The target is an acyl carrier protein from Streptomyces, a type of protein that carries growing acyl chains between enzymes.

Target sequence: MPGPRPRTAAGGRHLPRLRPGTPARLAGPPHTPGSAVDWIVGFIAELLDVSPEQIDPATELGLLGVDSATTLVICAKARDELGVPLRPKEVFDHFTADALAGHLAARLRAGV

Starting binder sequence: SEDEKAKKFFEKFVKDFDKFVERLKKRKGKKNKKLIERVIKEQQEIIKKLQESGSIEALKKFFDWFQ

A model of the two together, with the target as the first chain:
Amino acid sequence: MPGPRPRTAAGGRHLPRLRPGTPARLAGPPHTPGSAVDWIVGFIAELLDVSPEQIDPATELGLLGVDSATTLVICAKARDELGVPLRPKEVFDHFTADALAGHLAARLRAGV
Amino acid sequence: SEDEKAKKFFEKFVKDFDKFVERLKKRKGKKNKKLIERVIKEQQEIIKKLQESGSIEALKKFFDWFQ
Repeated sequence: MPGPRPRTAAGGRHLPRLRPGTPARLAGPPHTPGSAVDWIVGFIAELLDVSPEQIDPATELGLLGVDSATTLVICAKARDELGVPLRPKEVFDHFTADALAGHLAARLRAGV
Repeated sequence: SEDEKAKKFFEKFVKDFDKFVERLKKRKGKKNKKLIERVIKEQQEIIKKLQESGSIEALKKFFDWFQ
């Protein structure tokens, strides 16, 4: 059972990521549900000051600590980076990282 | 009542918002600093106007925007 120390590299290997080869290179819009999940999880992890691995994309965001204040920042980031004018209701209607990612991807395909 | 729901939502929102701001001051990552600071400043102005107006209609509009 190898050591699960991601920082000290006990055993000398990187922790596997759910999507190998793309962890920090996502600079473009998240057009697919998979890249949209990475975008959402990364940002929510930053706002909650946790590692992305602590965010289960199927868990309701409220249970992870996302509240109305956090939601406002999510909406602002979607507008600034994606051109998607998300409203708080849209976040609450899709209140898991998976659901929100699917919604964002759909909005990007529709161009609104 | 709807008036009471809107007032309680606003009171909770202000408490949650203040905690959010304090957490962000202590966070180690500084990515998105300009975006986050802009949102905080804009929202602080909205909160102050809502508190100063005392308008239940304005509080109900604020509440409805989140539903």

The target's site is mostly helical, with a nonpolar patch (L47, A69, L72, V73, A76) and acidic and basic neighbors (E46, D49, D67, D80, K77, K89). The binder is a three-helix miniprotein of 67 residues, and each step mutates the running best version of it. All structures and outcomes here are computed predictions, not measurements.

What does F20S do in helix 1, where the binder's F20 rests against target A69, T70 and V73?

Result: It ranks higher and becomes the running best. Serine hydrogen-bonds to target D67 and the A69 backbone, while binder F17 reaches target L72 and binder L24 reaches target A69. In this setting, a small polar side chain may let the helix settle better.

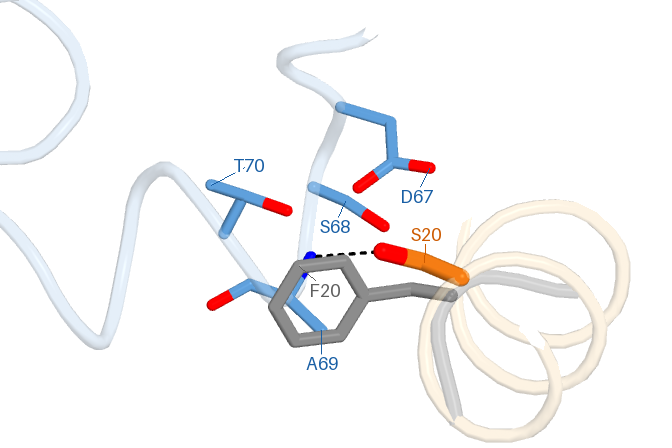
F20S, with the old side chain gray, the new one orange, and target D67, S68, A69 and T70 blue. Each close-up shows one of several predicted models, with close polar atoms joined by dashes; a bond that most other predictions lack is treated as absent in the text.

What about S20F+K30P, which reverses that mutation and alters a loop lysine with no lasting target contact?

Result: The pair is predicted to bind worse. Proline touches target E46, but the serine's hydrogen bonds go, as does binder R27's salt bridge to target E46. Either mutation could be responsible.

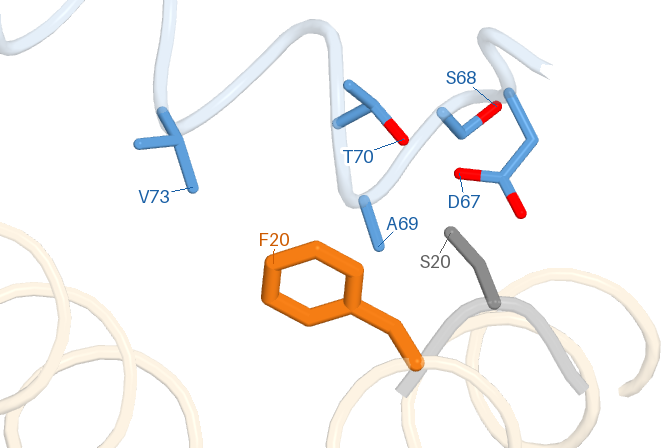
S20F beside target D67, A69 and V73.

Binder V21 grazes target A69, while the loop's R27 pairs with target E46 and contacts L47 and D49. How does V21L+R27Y fare?

Result: It ranks lower. Leucine makes no stable contact, and tyrosine trades the salt bridge for a hydrogen bond. The loop's backbone also releases target D49, which may contribute.

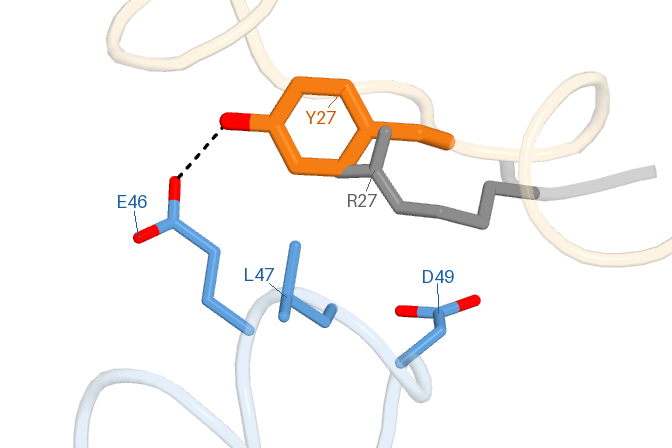
R27Y near target E46, L47 and D49.

Binder F17 lies against target A69 and L72 and bonds through its backbone to S68. In helix 2, binder L35 meets target A76 and K77. What follows from F17P+L35F?

Result: A far weaker binder is expected. The binder shifts, proline loses the contacts at 17, and the new phenylalanine keeps only target A76. Proline may distort helix 1, though its effect is not isolated.

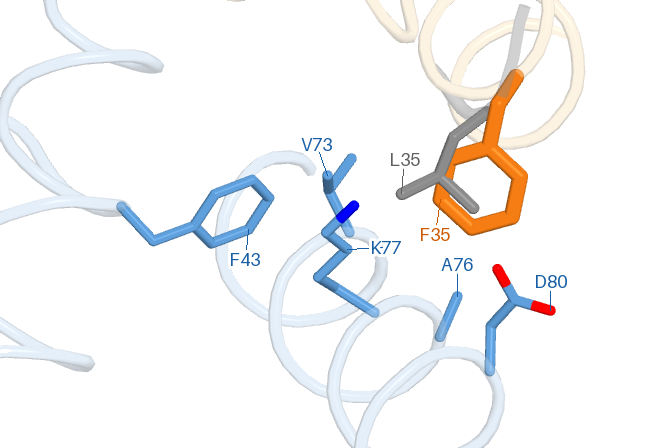
L35F among target V73, A76 and K77.

What happens with R23K+L35V, which shortens that same leucine and replaces a helix 1 arginine bonded to the target's G65 backbone?

Result: The calculation disfavors it. Lysine keeps the bond and adds a salt bridge to target D67, but valine only brushes the target. Lost packing plausibly outweighs the new charge pair.

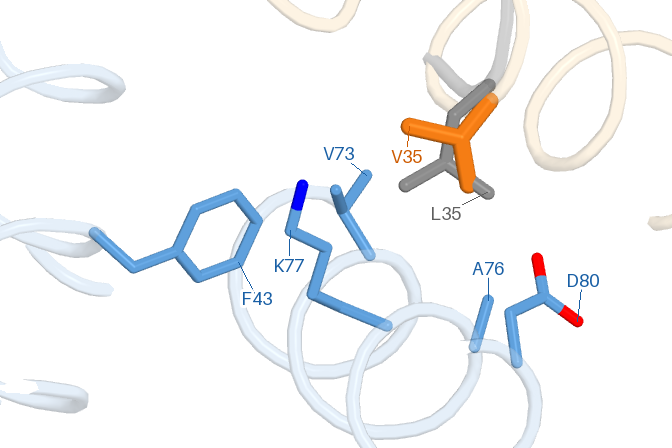
L35V facing target V73, A76 and D80.

Binder F17 and helix 2's Q43 both touch target L72. Where does F17Y+Q43R rank?

Result: About level, so the running best stays. Both replacements still reach target L72, which suggests some tolerance as long as packing survives.

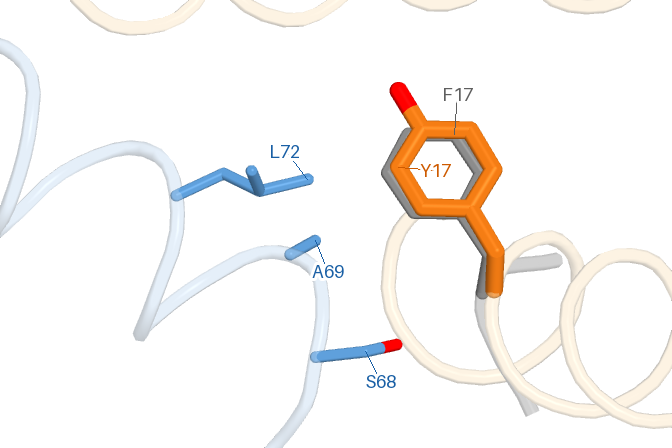
F17Y with target S68, A69 and L72.

Suppose F17L+S20F changes both the ring on target A69 and L72 and the serine bonded to target D67. What then?

Result: Predicted binding hardly changes, and the pair is not kept. Leucine holds only target A69, while phenylalanine covers A69, T70 and V73, perhaps offsetting the lost hydrogen bonds.

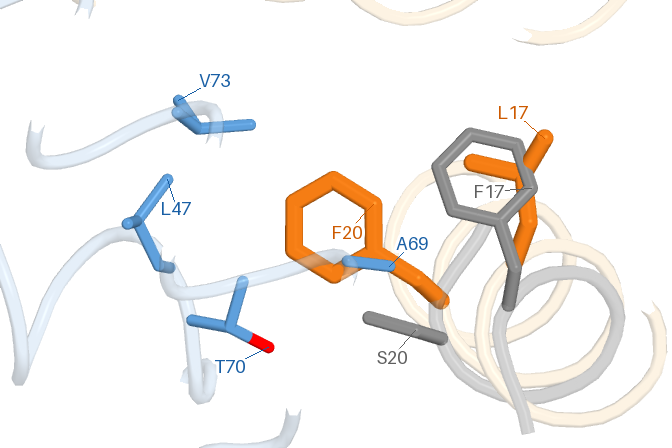
F17L+S20F near target L47, A69, T70 and V73.

How about F17Y+L35E, at the binder's contacts with target A69 and L72 and with A76 and K77, respectively?

Result: It ranks far lower. Tyrosine retains the packing, whereas glutamate forms a salt bridge to target K77 but leaves A76. Since F17Y is tolerated alongside Q43R, a charge on this nonpolar patch is the likelier cause.

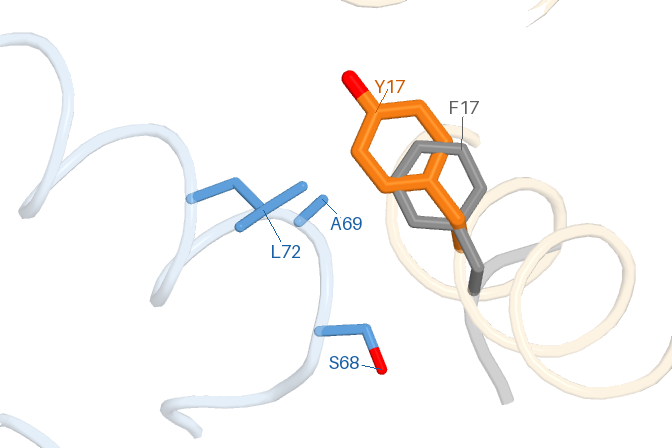
F17Y against target S68, A69 and L72.

In helix 1, binder D16 only skims target S68. Does removing its charge with D16N matter?

Result: The mutation is predicted to be harmless, but is not carried forward. Asparagine makes the same faint contact, so the charge seems unimportant here.

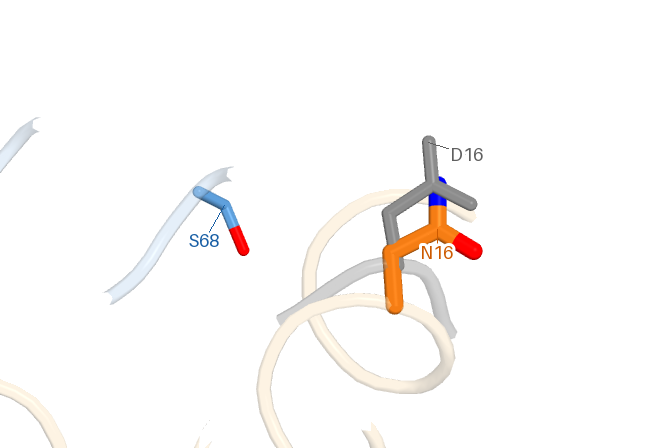
D16N beside target S68.

Binder F66, in helix 3, sits against target P88 and shares target L72 with binder F17. What does F17G+F66L do?

Result: Predicted binding is much worse. Glycine scarcely reaches target S68, while the leucine keeps P88 and gains a backbone bond to K89. Neither touches target L72, and glycine may also loosen helix 1.

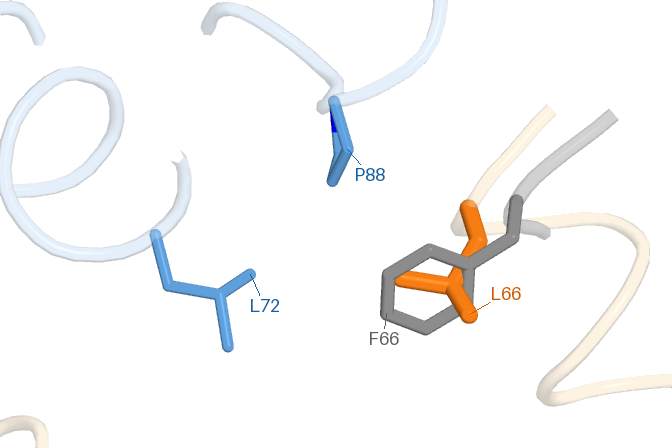
F66L with target L72 and P88.

The binder's last residue, Q67, makes a backbone hydrogen bond to target K89. What comes of Q67E?

Result: The ranking is essentially unchanged, and glutamine stays. Glutamate makes only a glancing contact with target K89, so nearby opposite charges do not guarantee a salt bridge.

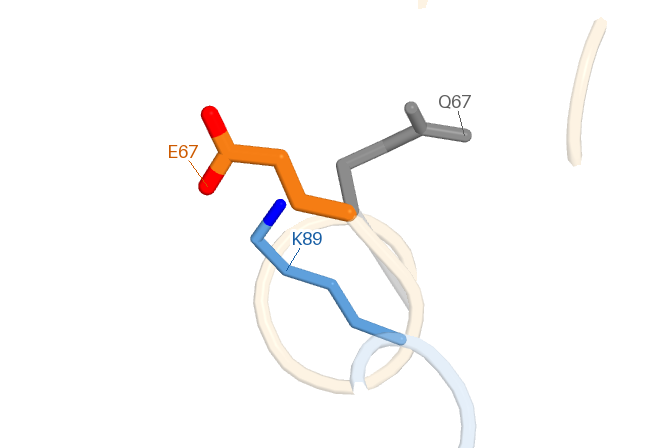
Q67E next to target K89.

What if R27Q replaces the loop arginine that contacts target E46, L47 and D49?

Result: It is predicted to be harmful. Glutamine rests on target L48 instead, and both the salt bridge and the loop's backbone bonds to target D49 vanish. Arginine's reach and charge probably help hold the loop against this acidic edge.

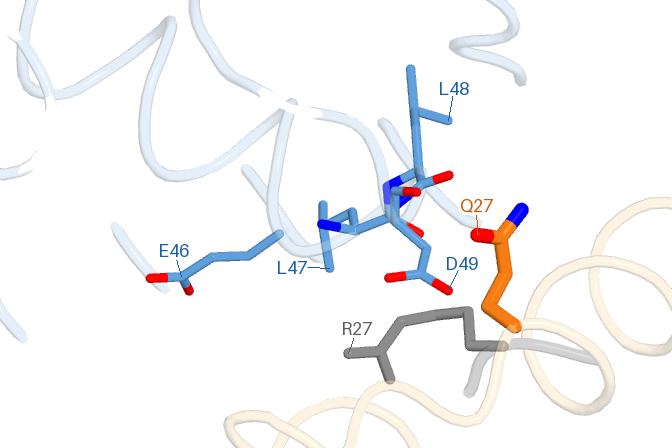
R27Q among target E46, L47, L48 and D49.

Binder F13, in helix 1, touches target S68, and binder W65, in helix 3, lies on target R87 and P88. How does F13H+W65Q compare?

Result: It is predicted to bind better and joins F20S in the running best. Histidine has little contact, but residue 65 now bonds backbone to backbone with target K89. Binder F66 reaches target F92, and binder D16 gains a backbone bond to target S68, although binder R27 loses its salt bridge. Less bulk may allow a closer fit, but neither mutation can be credited alone.

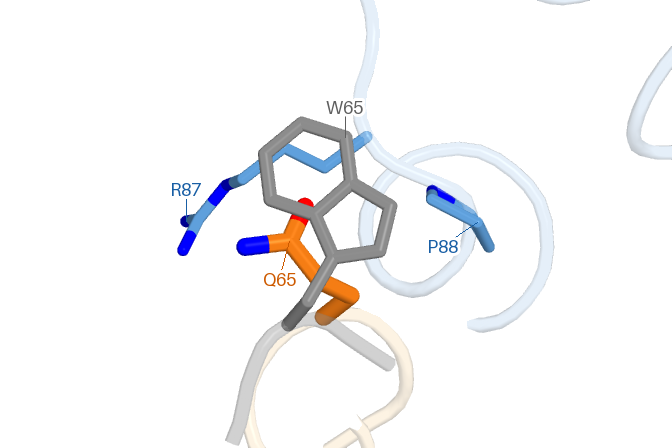
W65Q near target R87 and P88.

On this new background, binder S20 still bonds to target D67 and A69. What does S20F do by itself?

Result: The two rank about equally, and serine stays. Phenylalanine contacts target L47, A69 and V73, while binder H13 gains a hydrogen bond to target S68. These gains may balance the losses, making serine's advantage dependent on its surroundings.

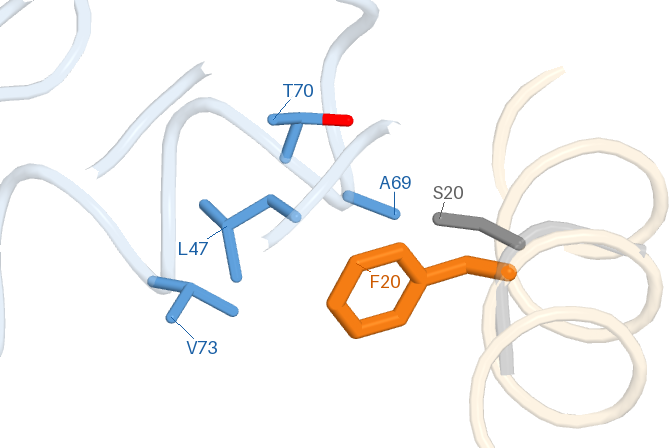
S20F facing target L47, A69, T70 and V73.

In helix 2, binder V39 nestles against target L72 and V73. What is the effect of V39S?

Result: The calculation strongly disfavors it. Serine keeps target V73 but loses L72, and its hydroxyl is probably a poor match for this nonpolar surface.

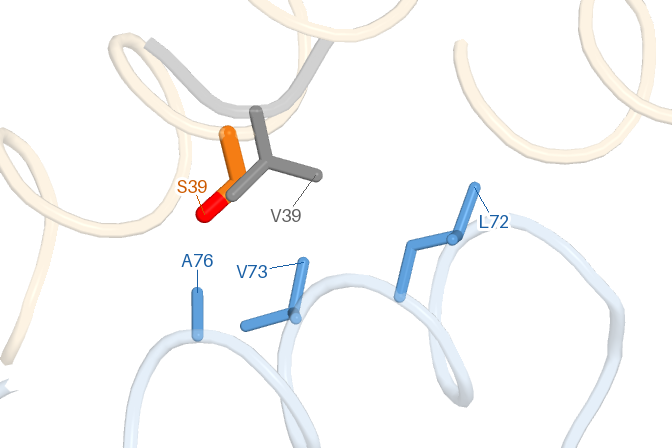
V39S with target L72, V73 and A76.

And what if V39P replaces the same valine?

Result: A weaker binder is expected. Proline touches target V73 and A76 but also misses L72, and it may strain the helix.

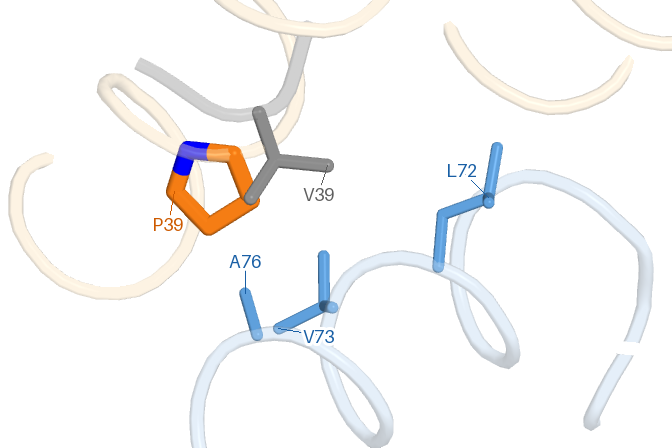
V39P beside target L72, V73 and A76.

In helix 1, binder D16 has its backbone bond to target S68, and binder L24 touches target A69. Where does D16E+L24H land?

Result: It ranks lower. Glutamate only grazes target S68, histidine finds no steady partner, and binder F17 loses its own bond to target S68. Helix 1 may sit less snugly, through either mutation.

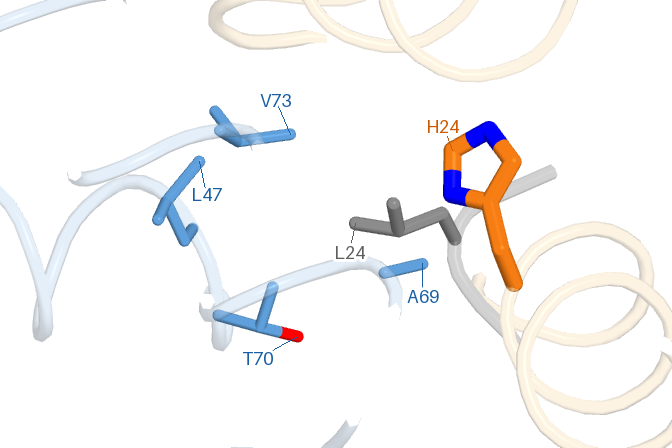
L24H near target L47, A69, T70 and V73.

What does L24S alone do, at that same contact with target A69?

Result: It is predicted to be harmless, and is not adopted. Serine has no lasting target contact, so the leucine's packing appears dispensable.

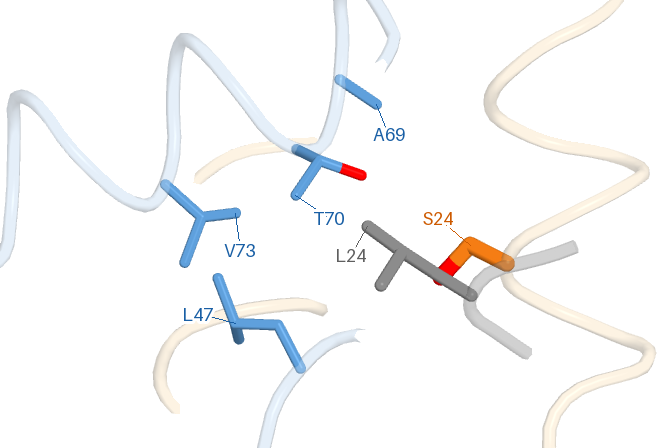
L24S with target L47, A69, T70 and V73.

The overall best design is F13H+F20S+W65Q, which ranks far higher than the start and has a confidently predicted interface.

Final sequence: SEDEKAKKFFEKHVKDFDKSVERLKKRKGKKNKKLIERVIKEQQEIIKKLQESGSIEALKKFFDQFQ

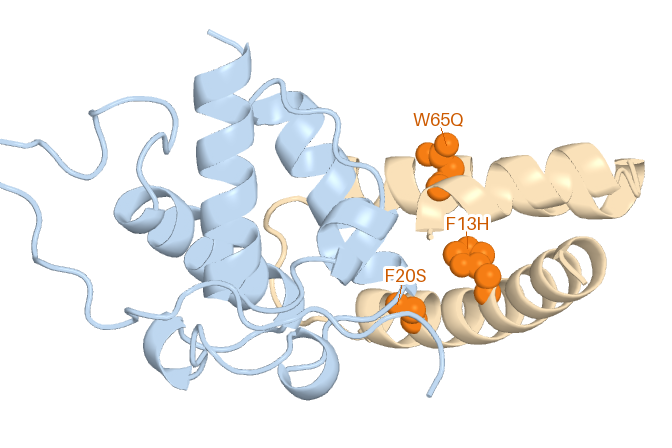
The final complex, with the target pale blue, the binder pale orange, and side chains that differ from the start as orange spheres.

So what does this target want? The predictions favor nonpolar cover for its central patch: valine at binder position 39, leucine at 35 and, probably, a sizable hydrophobic residue at 17. Of these, only 39 is tested alone. At the target's acidic edge they favor arginine at binder position 27, with the loop backbone bonded to target D49. Binder position 20 can use serine to bond to target D67, though phenylalanine does as well in some backgrounds. Histidine at 13 and glutamine at 65 are favored as a pair, with binder F66 against target P88 and F92.

The calculations argue against serine or proline at binder position 39 and glutamine at 27. With less certainty, because the mutations come in pairs, they also disfavor glycine or proline at 17 and a charged, shorter or bulkier side chain at 35.